User: The target is the translation elongation factor EF-Tu-like GTPase from Paenibacillus, possibly just one domain of it: MFTIEVEDVFEAQGKGGVIAGRILNNSSILKVGDNLISSEDDGVSIPVKQIQLMNYEVGIQNIKHIGILTNVSVTSLREHVGKRLHKK

The starting binder is a nanobody: QVQLQESGGGLVQAGGSLRLSCAASGRISSNGAMGWFRQAPGKEREFVAAVLEAFDLTYYADSVKGRFTISRDNAKNTVFLQMNSLKPEDTAVYYCAGKETFFGLDRAGAYEYWGKGTQVTVSS

Co-folded model of the target and the binder:
């Protein structure tokens, strides 16, 4: 299972929308070419074009964040802010 | 520790242009960001623009979109802010800032490194 909470979305300079997410479950590996889906909306499929993993520590905790470049517009991605996406 | 040094501030007439530079003493992570904040007297520090290497992403405050352009020269660890069509309300001390992640691009509290600032004054 791979699951993120979408914390923010940004435009990547003419390339599409970027999802900035917090990793909730990484028992499987997200790869370029995978699709992210919403449990709340069966029709949503967000192709993964590029991945940037970010790690930083808070005390003894290792908090992991991920940047995901998509070809989906920022306007469409914005509806997912505060919600979860899963690897299909 | 990364140290940041701004330059390029000054006095300019409304409608004019200035280019700010920010040199970093070392490399900020490719997962990180550099940006500009500004503070006018008696006001809180506000976000202006940020750039990050990942995805070649730039991000702007609404008040400067279309007038300001942020860019970087990674070979020199330098970020630029090109400010066009300047207005008196752009008058402020401009601060360069940097961080090792790109989470919270528009929040000053998320930035780890800060320059001393450079004054920009726009006269009518």
């Amino acid at each position: 299972m791979f699951t993120i909470e979408v914390e923010d979305v940004f435009e990547a300079q003419g390339k599409g929308g970027v999802i900035a997410g917090r990793i909730l479950n990484n028992s499987s590996i997200l790869k370029v070419g995978d699709n992210l889906i919403s449990s709340e909306d069966d029709g949503v499929s967000i192709p993964v074009k590029q991945i940037q993993l970010m790690n930083y520590e808070v005390g003894i905790q290792n908090i992991k964040h991920i940047g995901i470049l998509t070809n989906v517009s920022v306007t469409s991605l914005r509806e997912h802010v505060g919600k979860r996406l899963h690897k299909k | 520790q990364v140290q940041l040094q701004e330059s390029g501030g000054g006095l300019v007439q409304a409608g004019g242009s200035l280019r700010l530079s920010c040199a970093a003493s070392g490399r900020i992570s490719s997962n990180g960001a550099m940006g500009w904040f500004r503070q006018a007297p008696g006001k809180e520090r506000e976000f202006v623009a940020a750039v990050l290497e990942a995805f070649d992403l730039t991000y702007y405050a609404d008040s400067v979109k279309g007038r300001f352009t942020i860019s970087r020269d990674n070979a020199k660890n330098t970020v630029f802010l090109q400010m066009n069509s300047l207005k008196p309300e752009d008058t402020a001390v401009y601060y360069c800032a940097g961080k090792e992640t790109f989470f919270g691009l528009d929040r000053a509290g998320a930035y780890e490194y800060w320059g001393k600032g450079t004054q920009v004054t726009v006269s009518s």

Where do they meet?

Reply: The site lies mostly on target strands, around E7 to A20, Q50 to M54 and G67 to L69, with loop residues such as Q13, N55 and Y56 alongside. The nanobody reaches it with all three CDRs. Numbering is sequential along each chain, and mutations always refer to the binder. Structures and binding changes alike are computed, reflecting how a prediction model judges each variant's interface rather than any measurement.

User: What does Y59->V + F102->I do?

Reply: This candidate ranks better than the start and becomes the parent sequence, the design to beat. In CDR2, V59 keeps the tyrosine's contact with target F10. In CDR3, F102 touches only target M54, whereas I102 also reaches F10 and A20, so the branched side chain may fit this hydrophobic patch better. Binder T58 also gains a backbone-to-backbone hydrogen bond with target Q13. Neither mutation can take sole credit.

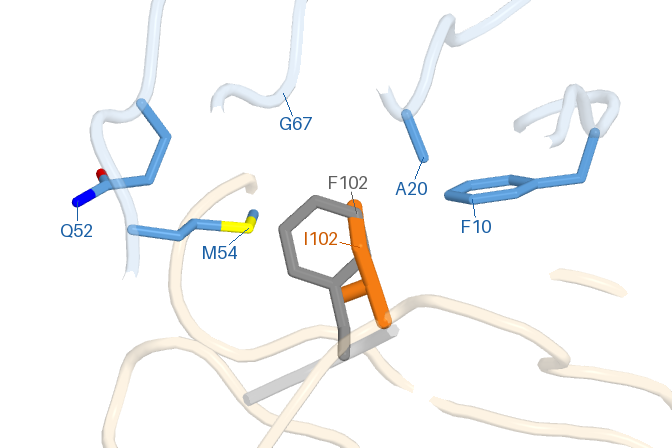
F102->I near target F10, A20 and M54, with the old side chain gray, the new one orange and target residues blue. These views use one predicted model apiece and draw its polar contacts as dashes; a bond that most other predictions lack is treated as absent in the text.

User: And L57->A, in CDR2?

Reply: It is predicted to improve binding greatly, and is carried forward. The leucine lies against target A12, K15 and L69, while alanine only grazes A12. Yet binder F55 gains contacts with target V18 and I68 and a backbone hydrogen bond to K15. Removing bulk probably lets its neighbor settle more deeply.

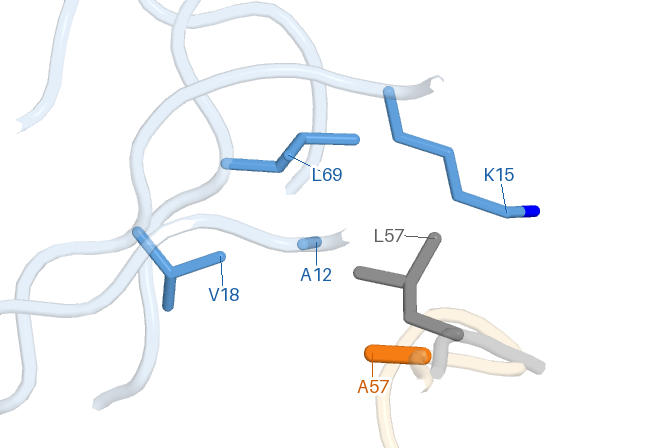
L57->A beside target A12, K15, V18 and L69.

User: How does T58->Y + I102->E fare?

Reply: It ranks far worse than the parent sequence. The model finds no reliable placement for the binder, so the new contacts are unknown. Glutamate would bring a charge to the nonpolar patch of target F10, A20 and M54, a plausible cost, though the tyrosine at 58 may contribute too.

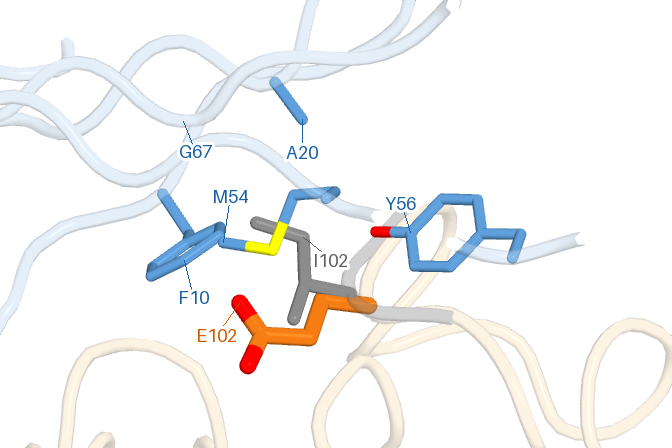
I102->E laid onto the earlier design's pose, near target F10, A20 and M54.

User: What about V59->L + G104->S?

Reply: The pair is computed to be strongly unfavorable. L59 still touches target F10, but S104 in CDR3 loses the glycine's backbone hydrogen bond to target D8. Binder T58 switches its backbone partner from target Q13 to E11, and F55 loses its bond to K15. CDR2 seems to slip along the target, though either mutation could be the cause.

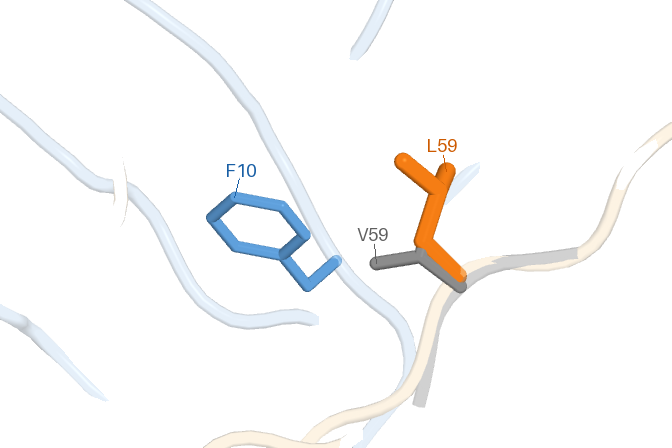
V59->L beside target F10, with the old binder laid onto the new pose.

User: Take N31->D + F55->I.

Reply: Binding is predicted to be severely impaired. F55 spreads across target V18, Q50 to Q52 and G67 to L69, and of these isoleucine retains only V18 and Q50. In CDR1, D31 keeps target M54, leaves Y56 and makes a backbone hydrogen bond to Q52. Losing the ring's broad coverage looks like the larger cost, but the effects are mixed here.

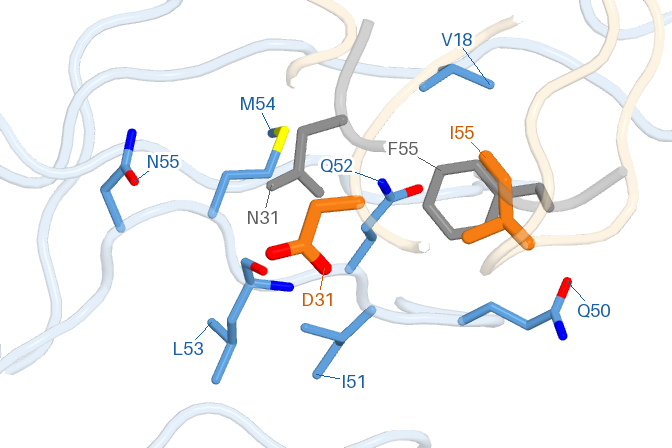
F55->I and N31->D with target V18 and Q50 to N55.

User: What happens with L52->N + I102->L?

Reply: That candidate ranks far worse. In CDR2, L52 rests on target F10, and the polar asparagine makes no lasting contact. L102 holds target F10 and M54 and adds a backbone hydrogen bond to Y56, but misses A20. A new salt bridge from binder D56 to target K15 apparently cannot offset the thinner hydrophobic packing.

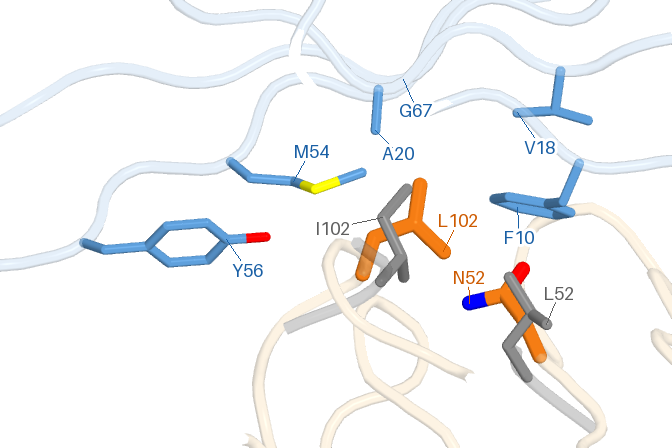
I102->L and L52->N near target F10, V18, A20 and M54.

User: And F55->W + T58->I?

Reply: It ranks worse. Tryptophan keeps all the phenylalanine's partners and adds a hydrogen bond to target Q50, while I58 preserves the backbone bond to Q13. Those contacts don't explain the decline. Changes elsewhere might: binder N31 leaves target Y56, and binder D106 approaches the like-charged target D8.

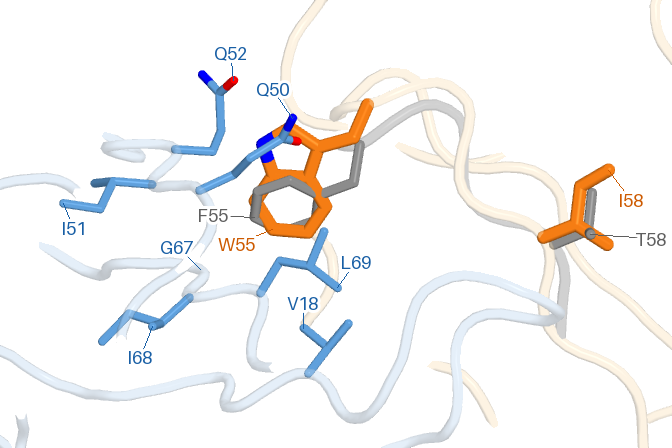
F55->W and T58->I with target V18, Q50 to Q52 and G67 to L69.

User: What does N31->V do alone?

Reply: It is computed to be highly unfavorable. Asparagine lies against target M54 and Y56, whereas valine makes no stable contact. Its short, branched shape may be unable to reach them from this point in CDR1, however well its chemistry might suit them.

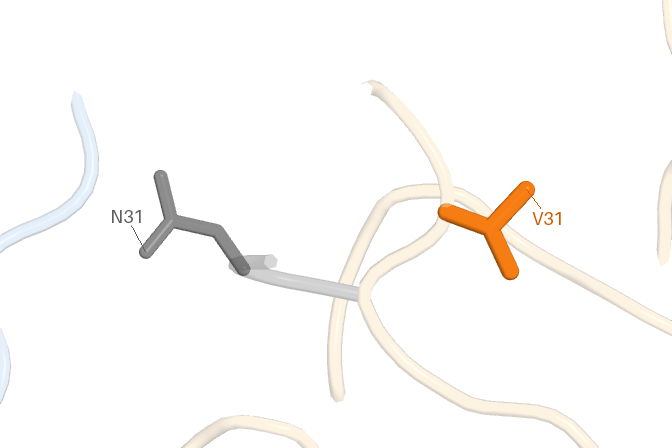
N31->V with the old binder laid onto the new pose and no target residue close enough to draw.

User: How about N31->F + D56->E?

Reply: The prediction is a large impairment of binding. F31 keeps target M54 and Y56 and adds L53, while binder residue 56 only brushes target K15 as either acid. The contacts offer no explanation, and neither mutation can be singled out.

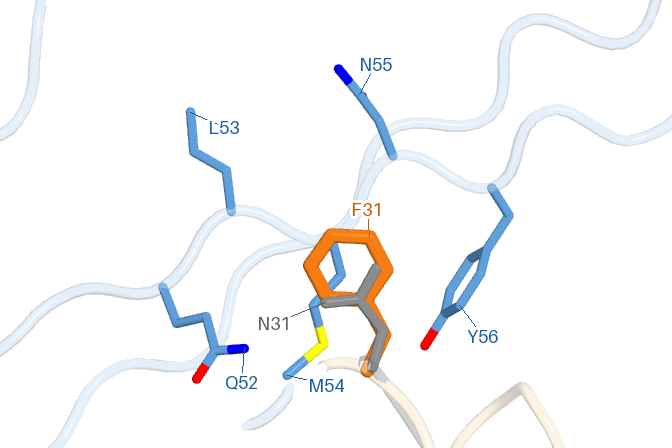
N31->F beside target Q52 to Y56.

User: What of F55->I + L105->E?

Reply: This ranks far worse, and no dependable bound structure emerges. In the parent sequence, F55 covers a wide stretch of strands and L105 in CDR3 leans on target F10. Shrinking the first and charging the second plausibly undermines both hydrophobic contacts at once.

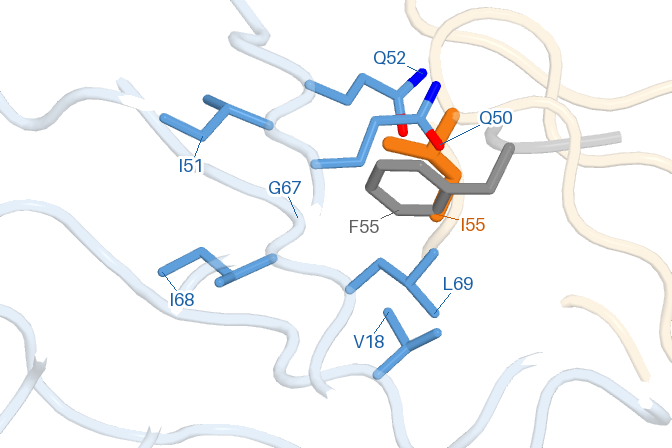
F55->I with target V18, Q50 to Q52 and G67 to L69.

User: And I102->A by itself?

Reply: It is predicted to impair binding sharply. Alanine keeps target M54 but loses F10 and A20. With nothing else mutated, this is good evidence that position 102 needs enough side chain to span the patch.

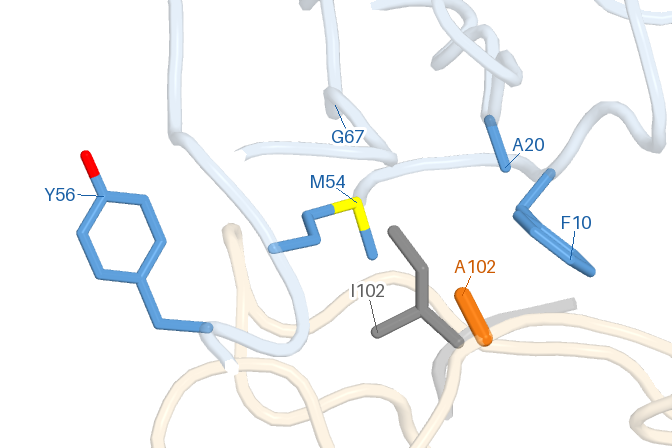
I102->A near target F10, A20 and M54.

User: How does F55->E + F103->W come out?

Reply: It is computed to be very unfavorable, with the binder's position left uncertain. Glutamate would put a charge where the ring covers target V18, I68 and L69. Tryptophan also enlarges a CDR3 residue that sits against target A20 and Y56. Either could be disruptive.

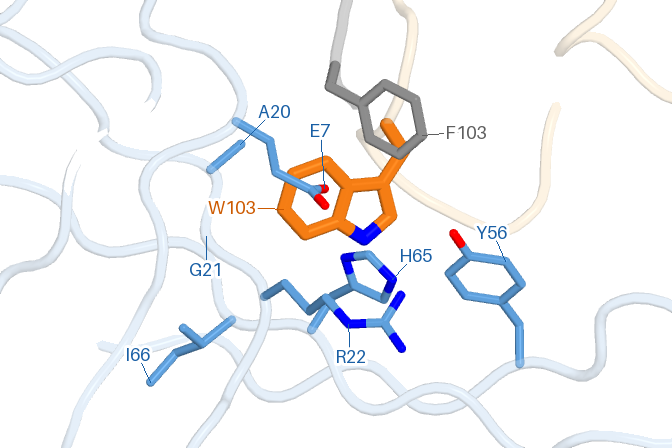
F103->W near target E7, A20, Y56 and H65.

User: What about N31->D + I102->F?

Reply: The candidate ranks worse. D31 hydrogen-bonds to target Q52 and keeps M54, but loses Y56, as does binder T101. F102 touches target F10, Q52, M54 and G67 while missing A20. As with leucine and alanine there, losing A20 accompanies a decline, which hints that isoleucine's shape matters.

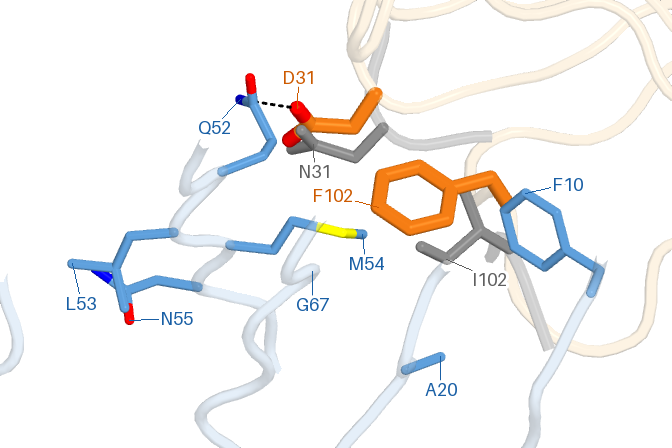
I102->F and N31->D with target F10, A20, Q52 to N55 and G67.

User: And N31->D + F103->L?

Reply: This one ranks better and becomes the parent sequence. D31 now keeps target M54 and Y56, adds N55 and hydrogen-bonds to the N55 backbone, a natural role for a carboxylate. L103 trades target A20 for E7 while holding Y56. Aspartate also appears in earlier candidates that rank worse, so its value may depend on its neighbors, or the gain may come from the leucine.

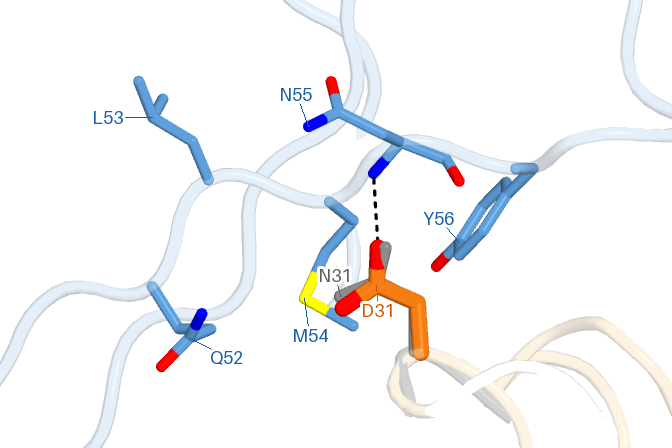
N31->D beside target Q52 to Y56.

User: What does F55->L + D56->W do?

Reply: It is computed to be unfavorable. Leucine retains much of the ring's footprint but loses target I51 and I68. W56 makes a hydrogen bond to target K15 through its backbone, which needs no tryptophan. Incomplete filling at 55 is a reasonable suspect, though it is not isolated.

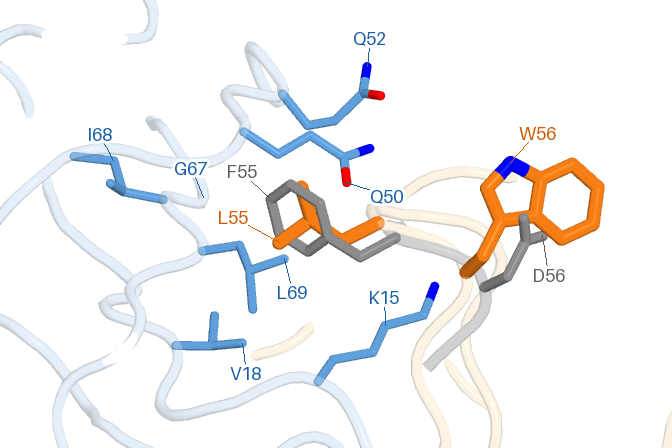
F55->L and D56->W with target K15, V18, Q50, Q52 and G67 to L69.

User: How about A54->Y + D56->W?

Reply: It ranks far worse, and the model cannot settle on a binding position. Binder A54 only skims target Q52 and M54, and D56 only skims K15. Large rings on both sides of F55 may crowd it out of its seat.

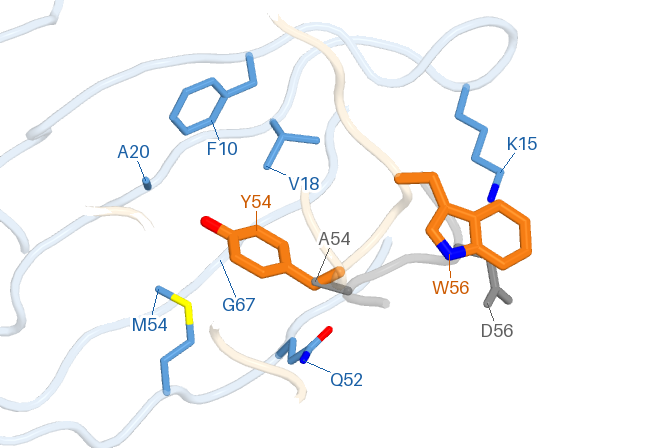
A54->Y and D56->W near target K15, V18, Q52 and M54.

User: And F55->I on its own?

Reply: Binding is predicted to be greatly impaired. Isoleucine keeps the backbone bond to target K15 and packing with V18 and Q50, but loses I51, Q52 and G67 to L69. Binder D31 also leaves target N55 and Y56. This isolates position 55: hydrophobicity alone is not enough, and the flat ring seems to steady the wider interface.

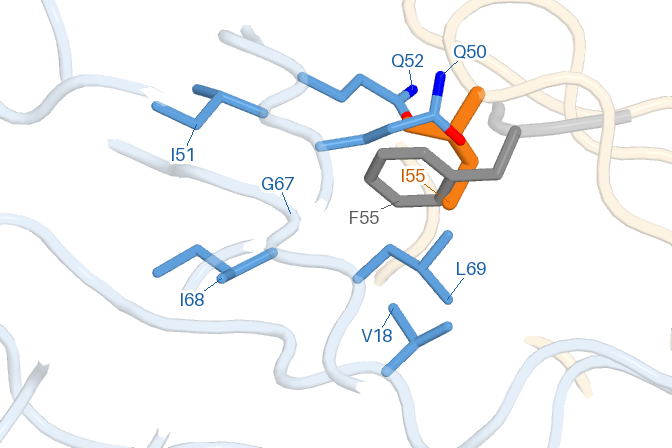
F55->I with target V18, Q50 to Q52 and G67 to L69.

User: What about R27->K, in CDR1?

Reply: It ranks about the same, so the parent sequence stays. Neither side chain holds a lasting contact with the target, and the positive charge is preserved, so there is probably little to gain or lose.

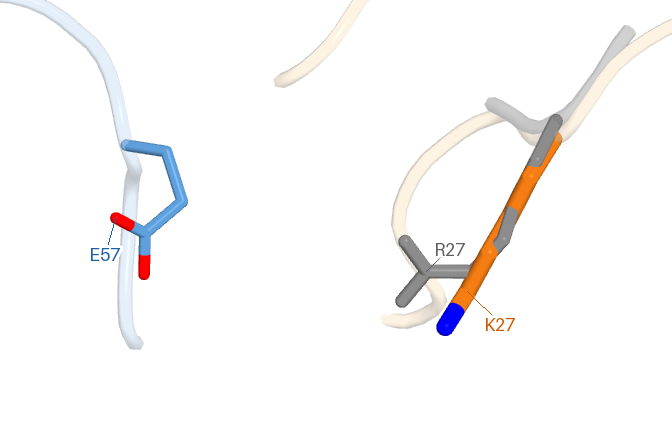
R27->K near target E57.

User: And D31->Y?

Reply: It is computed to be roughly neutral and is not kept. Tyrosine packs against the same target M54, N55 and Y56 but lacks the hydrogen bond to N55, while binder D56 gains a backbone bond to target K15. Position 31 can therefore accept a ring in this setting, and reaching those residues may matter more than charge.

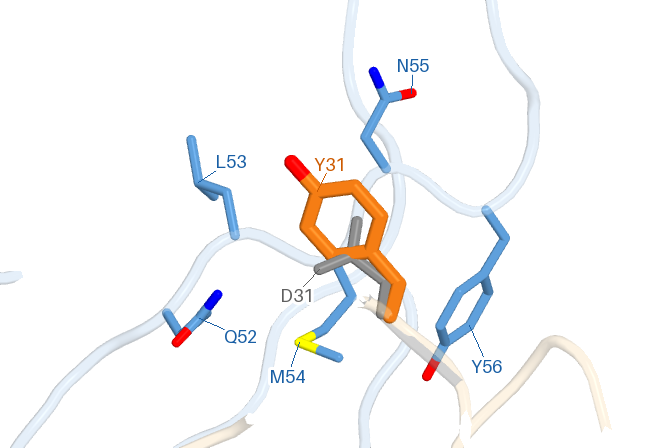
D31->Y beside target Q52 to Y56.

User: Which design ranks best overall?

Reply: The one carrying N31->D + L57->A + Y59->V + F102->I + F103->L, which ranks far better than the start and has a confidently predicted interface: QVQLQESGGGLVQAGGSLRLSCAASGRISSDGAMGWFRQAPGKEREFVAAVLEAFDATVYADSVKGRFTISRDNAKNTVFLQMNSLKPEDTAVYYCAGKETILGLDRAGAYEYWGKGTQVTVSS

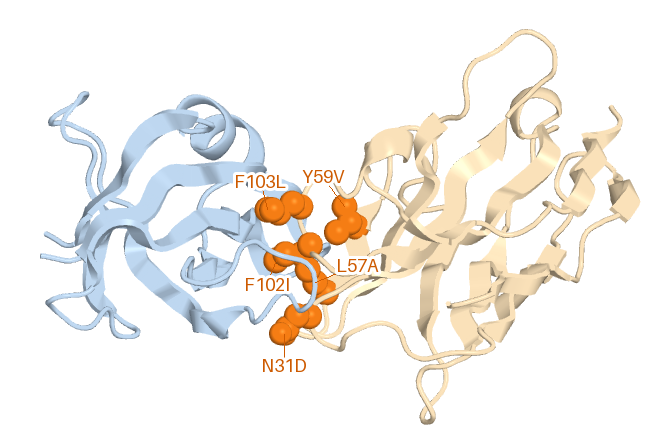
The whole final complex, with the target pale blue, the binder pale orange and side chains that differ from the start as orange spheres.

User: So what does this target want from a binder?

Reply: The predictions favor two hydrophobic anchors. One is phenylalanine at binder 55, spread over target V18, Q50 to Q52 and G67 to L69, with a small alanine at 57 that appears to give it room. The other is isoleucine at 102, spanning target F10, A20 and M54, while binder L52, V59 and L105 add nonpolar cover around F10.

At the rim, they favor a residue at 31 that reaches target M54, N55 and Y56, as aspartate and tyrosine both do alongside L103. The best design also has backbone hydrogen bonds from binder F55, T58 and G104 to target K15, Q13 and D8, and a salt bridge from binder R107 to D8.

The clearest things to avoid are isoleucine at 55, alanine at 102, valine at 31 and leucine at 57, each computed to be costly on its own. Paired mutations also argue, less directly, against polar or charged side chains at the hydrophobic contacts and bulky rings flanking F55.